A minibinder for a Streptomyces zinc-binding dehydrogenase

The site on this target, a zinc-binding dehydrogenase from Streptomyces (possibly a single domain of it), posed a problem of mixed chemistry. Helices rich in small and aliphatic residues lay beside a strand and glycine-containing loops, so a binder had to cover nonpolar surface while accommodating exposed backbone groups. All binding effects described here came from a model that predicts structures, and neither they nor the structures were measured in a laboratory.

Target sequence: MKSGETVVMDGAAGGVGSVAVQIARHLGATVIGTASERNHEYLRSLGAEPVTYGEGFVERVRAVAKKGVDAAFDAAGKGSLSALV

Starting binder, 92 residues: PRTLTLTGTSANGVTSTLTVPLPIDDPDDNKPKVDLDKDDKTATVTIGDLKIPFEDISPNKDKDDNYIKKDKDGTKVTAYDPDGEIATLTVN

The predicted pose of the binder on its target:
Amino acid sequence: MKSGETVVMDGAAGGVGSVAVQIARHLGATVIGTASERNHEYLRSLGAEPVTYGEGFVERVRAVAKKGVDAAFDAAGKGSLSALV
Amino acid sequence: PRTLTLTGTSANGVTSTLTVPLPIDDPDDNKPKVDLDKDDKTATVTIGDLKIPFEDISPNKDKDDNYIKKDKDGTKVTAYDPDGEIATLTVN
Repeated sequence: MKSGETVVMDGAAGGVGSVAVQIARHLGATVIGTASERNHEYLRSLGAEPVTYGEGFVERVRAVAKKGVDAAFDAAGKGSLSALV
Repeated sequence: PRTLTLTGTSANGVTSTLTVPLPIDDPDDNKPKVDLDKDDKTATVTIGDLKIPFEDISPNKDKDDNYIKKDKDGTKVTAYDPDGEIATLTVN
């Protein structure tokens, strides 16, 4: 993960995911985090762009990451992020 | 080269690992520093200019409960929360 890269983080509002968001933001990465709607403002406060998980999430991520996704981190263990790379 | 590794275990036992380069020129600033709040509910782990807040940690310093622990070498910090999540930060 490097400055200027775009990373997607699954489970980004959790205890582990939120730490990962902050590390990536410190390195200058653009962070897109999946979370329920109630946690979107929390993710924005960390500098991440929230995206709701579920049906249509690939399209929602692609709408935010117009330059594409460079890496994915799965703090929730769902294994669903491979569709975005 | 120095790296920072986050190893996380979710409440349902799922493990994840994130390893990133640690661009710190000062070797004395590469060790974790832990600052607890007055109520032991929040801690800030500082590694160089990287600050990571840990929230909802146990308010009591029980040896076995949700608490931030630093190893003897000062290169690894483990945080536990009430939901059973475990986050470990390691500087190599």

Each trial applied replacements to the best design so far and was compared with it. Replacements always refer to the binder.

Trial 1 combined L18Y and P53R, and computed binding stayed about level. In strand 2, Leu18 had touched the target's Met1, Ala20 and Phe73, whereas tyrosine kept only Phe73. In strand 5, arginine turned proline's contact with target Gln22 into a backbone hydrogen bond. Losses and gains may have cancelled, and neither replacement was kept.

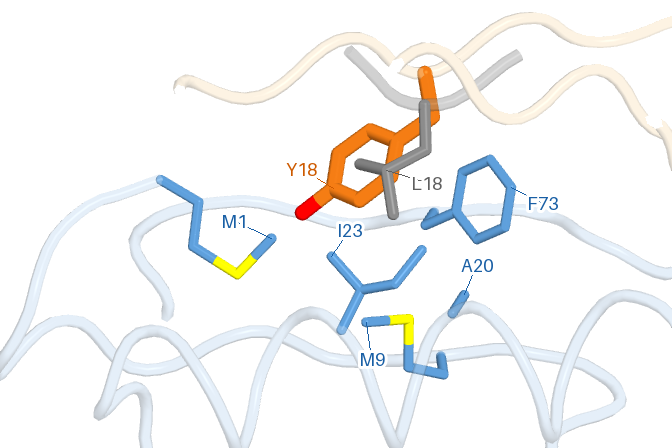
L18Y near target Met1, Ala20 and Phe73, with the old side chain gray, the new one orange and target residues blue. Throughout, dashed lines are the polar contacts of just the one model drawn; only those that persist from model to model count as bonds in the text.

Trial 2, with V20L and I52V, gave a poorer predicted binder. Leucine in strand 2 added target Ala24 to the Ile23 and Leu27 that valine had reached, and position 52 in strand 5 still met Val19 and Ile23. However, binder Leu6 lost Ile23, and hydrogen bonds to target His26 and Gly15 disappeared, suggesting that the binder had shifted on the helix.

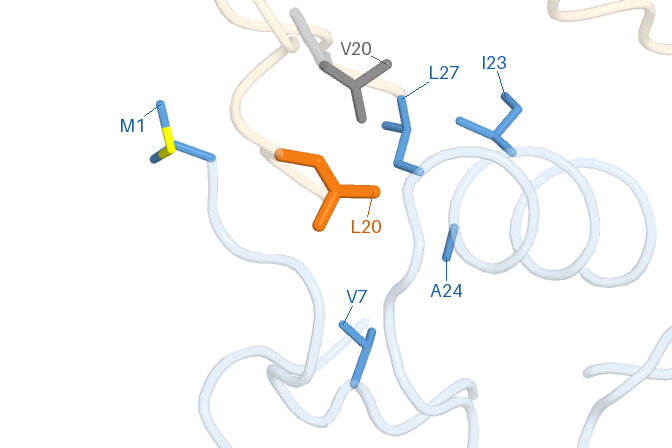
V20L beside target Ile23, Ala24 and Leu27.

In trial 3, L4V with E85R was computed to be unfavorable. Leu4 in strand 1 had rested against target Ile23, and Glu85 in strand 8 had hydrogen-bonded to the backbone of Gly15. The variant could not be placed reliably, so its contacts were unknown. Shortening the leucine or reversing the charge could each have contributed.

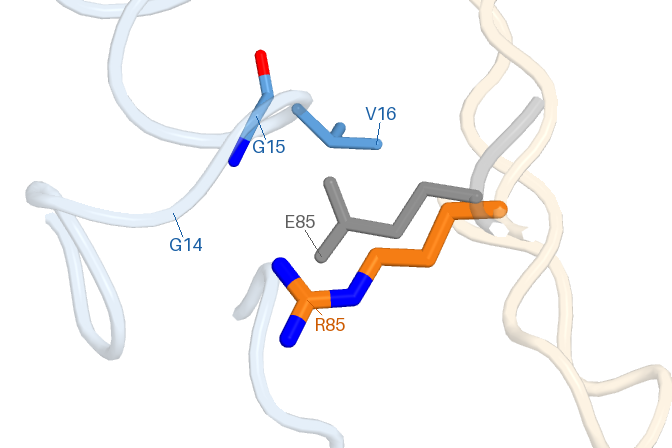
E85R near target Gly14, Gly15 and Val16, with the variant laid onto the earlier design's pose.

Trial 4 introduced P53T and E55K in strand 5, and computed binding went up. Threonine made a backbone hydrogen bond with target Gln22, perhaps because it has the amide hydrogen that proline lacks. Lys55 lay against target Tyr42, where glutamate had made no lasting contact, and its long aliphatic stem suits an aromatic ring. Their separate contributions were unresolved, and both entered the best design so far.

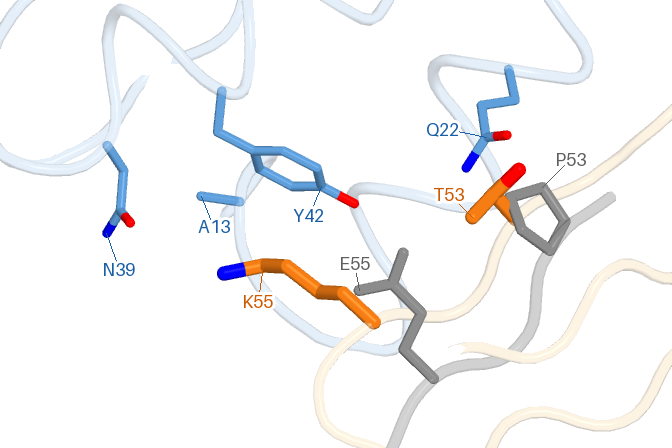
P53T and E55K with target Gln22 and Tyr42.

Trial 5 tested D49L alone and left computed binding essentially unchanged. This loop aspartate had hydrogen-bonded to target His26, which leucine only grazed. The bond therefore seemed to contribute little, and Asp49 stayed.

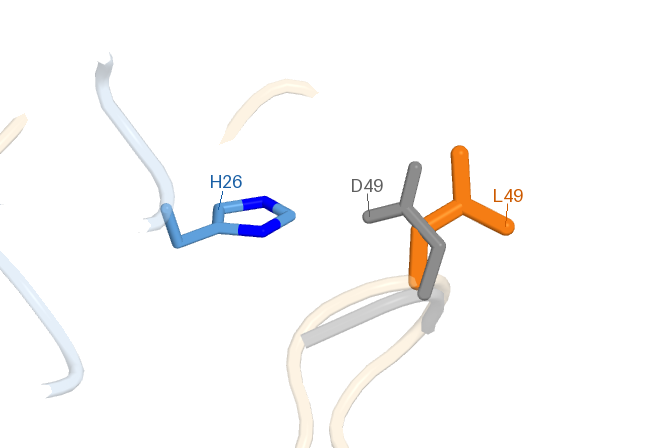
D49L next to target His26.

D81W, in trial 6, produced a better predicted binder. Asp81 in strand 7 had hardly reached target Gly15, but tryptophan settled against it. Glycine leaves the helix backbone exposed, and a broad, flat ring probably covered that surface better than a short carboxylate. Binder Ser10 also gained contact with target Ala76. Trp81 was carried forward.

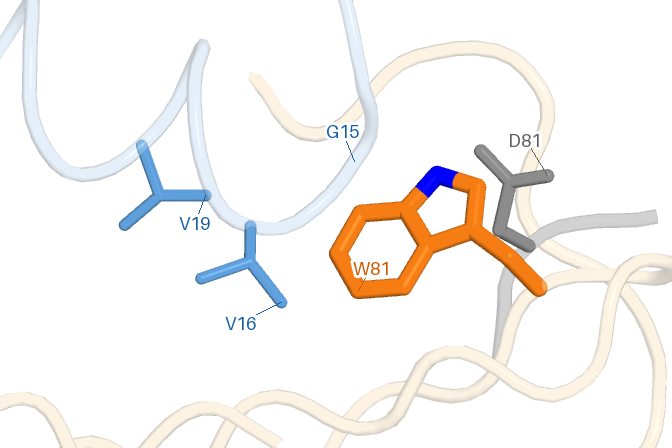
D81W with target Gly15, Val16 and Val19.

In trial 7, K55Y made no appreciable difference to computed binding. Tyrosine leaned on target Tyr42 as lysine had, suggesting that this contact needed reach and some nonpolar surface more than positive charge. Lys55 remained.

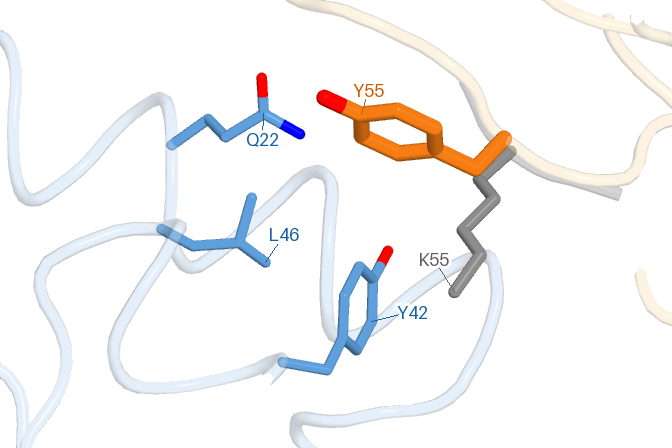
K55Y with target Gln22, Tyr42 and Leu46.

Trial 8 brought together V14I, V20M and D49N and was computed to be neutral. In strand 2, isoleucine preserved the contact with target Gly77, and methionine those with Met1, Ile23 and Leu27. Asn49 restored a hydrogen bond to His26, which Asp49 by then only brushed. The larger side chains mostly covered the same surface, and none of the three was adopted.

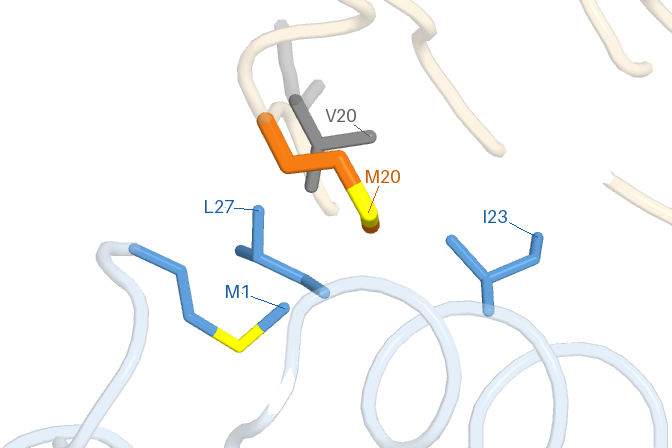
V20M among target Met1, Ile23 and Leu27.

With L18A and T53R in trial 9, computed binding went down. Alanine retained target Phe73 but lost Met1 and Ala20, and binder Val20 came away from Ile23. Arg53 kept the backbone hydrogen bond to Gln22. Thinner nonpolar packing was the likelier cause, although the replacements were not separated.

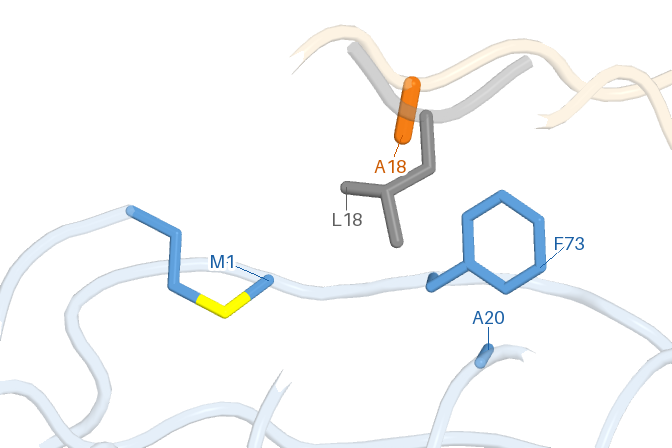
L18A with target Met1, Ala20 and Phe73.

Trial 10 paired W81S with E85L, and the result was a poorer predicted binder. Trp81 had covered target Gly15, while Glu85 had touched Val16 and hydrogen-bonded to the backbone of both residues. Neither new side chain held a stable contact. Serine was probably too small, and leucine could not accept hydrogen bonds from the amides exposed at the start of a helix, a natural site for a carboxylate.

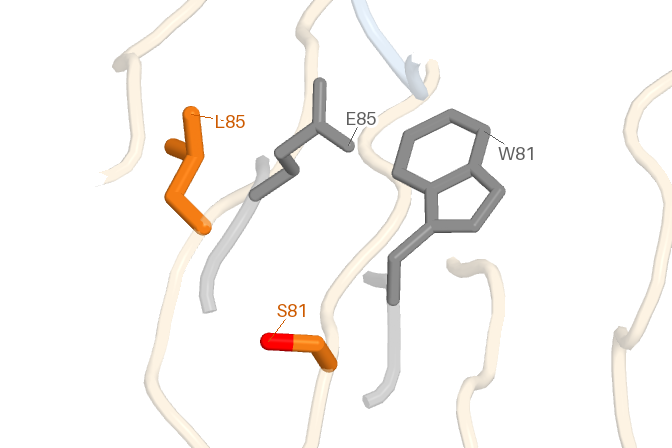
E85L and W81S, with the old binder laid onto the new pose and no target residue close enough to be drawn.

Trial 11, D49R with L89F, moved computed binding very little. Arginine skimmed target His26 just as aspartate had. Leu89 in strand 8 had been marginally in touch with target Val19 and Ile23, and phenylalanine made no persistent contact. Both positions appeared peripheral, and neither replacement was retained.

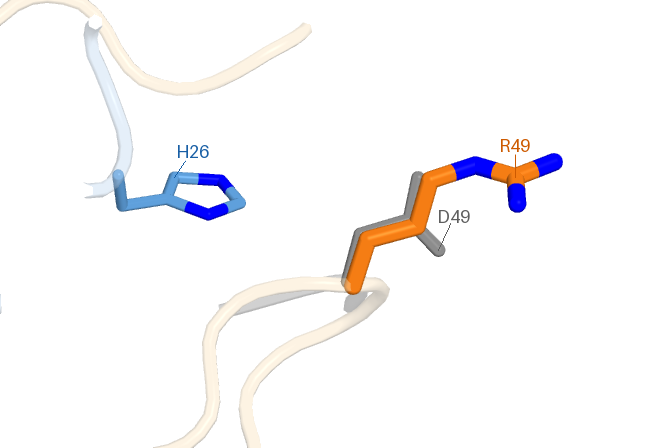
D49R beside target His26.

In trial 12, the set S10N, V14T and P27E was computed to be favorable. Position 10 in strand 1 moved its contact from target Ala76 to Ala75, Thr14 stayed against Gly77, and loop position 27 had no lasting target contact before or after. The binder's unchanged Asn12 gained a hydrogen bond to the backbone of Ala76. The replacements may have seated this turn better against the target loop, though none could be credited alone. All three joined the best design so far.

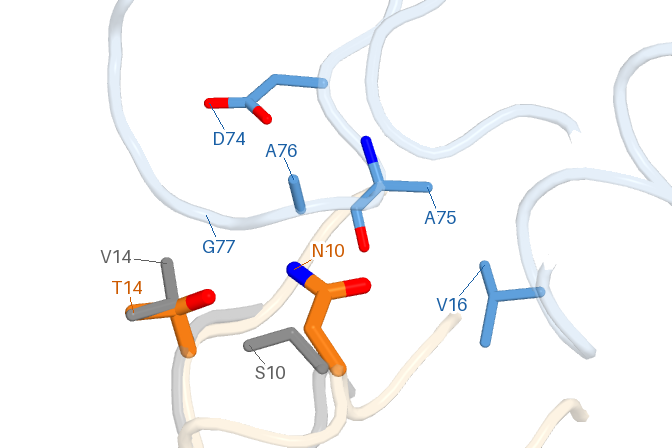
S10N and V14T along target Asp74, Ala75, Ala76 and Gly77.

Computed binding fell in trial 13, which made L6M and T14V. Leu6 in strand 1 had met target Val19, Ala20 and Ile23; methionine gave up Val19 and reached Val16 and Phe73. Val14 made only glancing contact with Ala76 and Gly77. Binder Asn12 lost its hydrogen bonds to the backbone of those residues, and new bonds from Asn10 to the same loop apparently did not compensate.

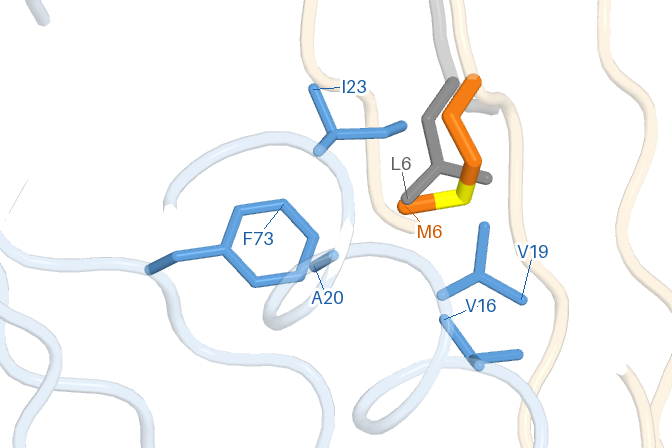
L6M with target Val16, Val19, Ala20, Ile23 and Phe73.

Trial 14 combined L4V, T14V and T17A and yielded a poorer predicted binder. Val4 no longer reached target Ile23, while position 17 in strand 2 remained at the fringe of Phe73. Val14 kept contact with Gly77, yet binder Asn12 again lost its hydrogen bonds. That recurrence suggested that threonine helped to position the turn, although T14V was never tested alone.

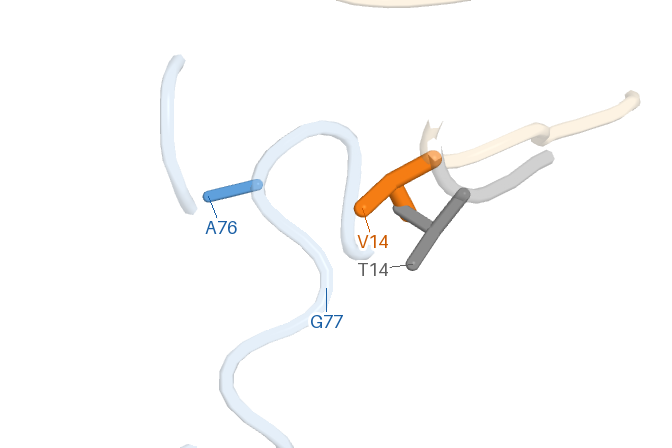
T14V beside target Ala76 and Gly77.

Trial 15, comprising L4F, T17V and L50K, was computed to be unfavorable. Phe4 preserved the contact with target Ile23, and Val17 stayed marginal at Phe73. The clearest loss was in strand 5, where Leu50 had lain against target His26 and lysine did not. A compact nonpolar side chain may have suited that ring better than a flexible, charged one.

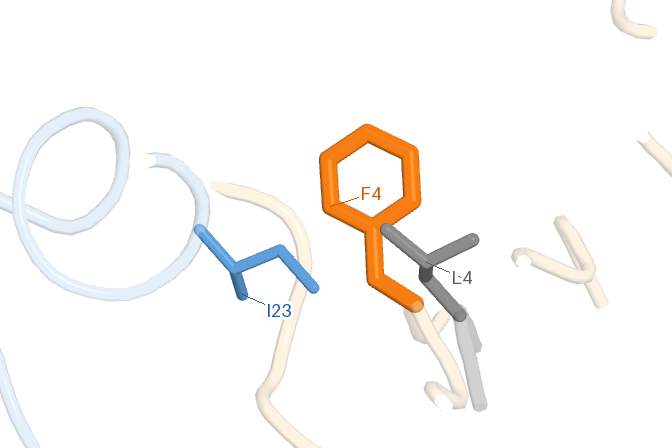
L4F against target Ile23.

Trial 16 made the single replacement N12V, and computed binding went down. This loop asparagine had hydrogen-bonded to the backbone of target Ala76 and Gly77. Valine, with no polar side-chain group, lost steady contact altogether. Binder Asn10 picked up a bond to Ala76, but the result pointed to Asn12 as an anchor that its neighbor could not replace.

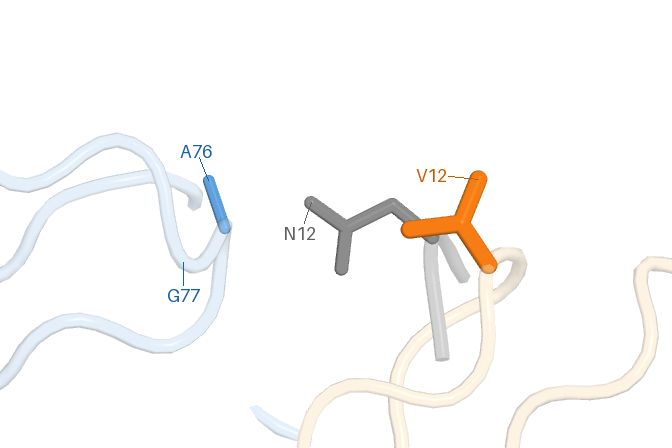
N12V near target Ala76 and Gly77.

In trial 17, T9G, L18F and V20F gave a much poorer predicted binder. Position 9 in strand 1 still only brushed target Val16. Phe18 kept Phe73 but exchanged Met1 and Ala20 for Ala75, while Phe20 added Met1 and Ala20 to Ile23 and Leu27. Binder Leu6 lost Ile23, and Asn12 lost its bond to Ala76. Two neighboring rings may have crowded the interface, and glycine may have loosened the strand.

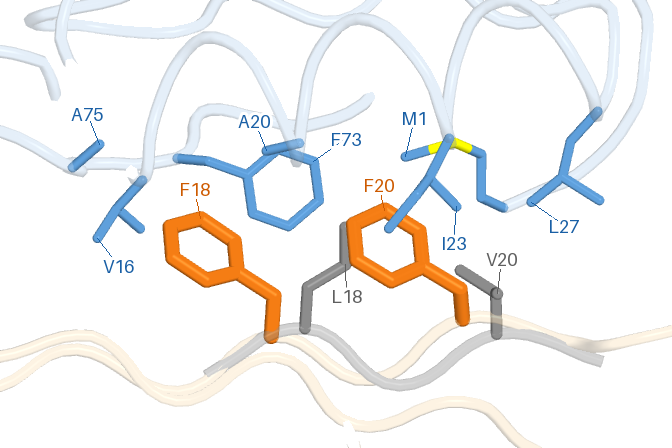
V20F and L18F with target Met1, Ala20, Ile23, Leu27, Phe73 and Ala75.

The best design overall came from trial 12 and carried S10N, V14T, P27E, P53T, E55K and D81W. It was a far better predicted binder than the start, with a confidently modelled interface.

Final sequence: PRTLTLTGTNANGTTSTLTVPLPIDDEDDNKPKVDLDKDDKTATVTIGDLKITFKDISPNKDKDDNYIKKDKDGTKVTAYWPDGEIATLTVN

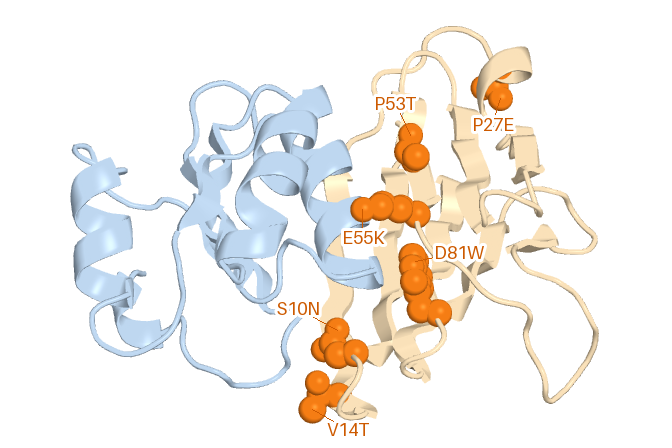
The final complex, with the target pale blue, the binder pale orange and side chains that differ from the start as orange spheres.

The predictions favored a center of medium-sized nonpolar side chains. Binder Leu4, Leu6, Leu18, Val20, Ile52 and Phe54 together covered target Val19, Ala20, Ile23, Leu27, Met1 and Phe73, with Leu50 against His26. Around that center, they favored a broad ring at position 81 over target Gly15, Glu85 at the backbone of Gly15 and Val16, and Asn12, flanked by Asn10 and Thr14, at the Ala75 to Gly77 loop. Thr53 supplied a backbone bond to target Gln22, and either lysine or tyrosine at 55 served against Tyr42. Position 49 tolerated varied chemistry.

The replacement most clearly disfavored was the removal of the polar side chain at 12. On evidence from combined replacements, the predictions also argued against shortening positions 4 or 18, placing phenylalanines at both 18 and 20, putting lysine at 50, returning 14 to valine, or giving up the carboxylate at 85.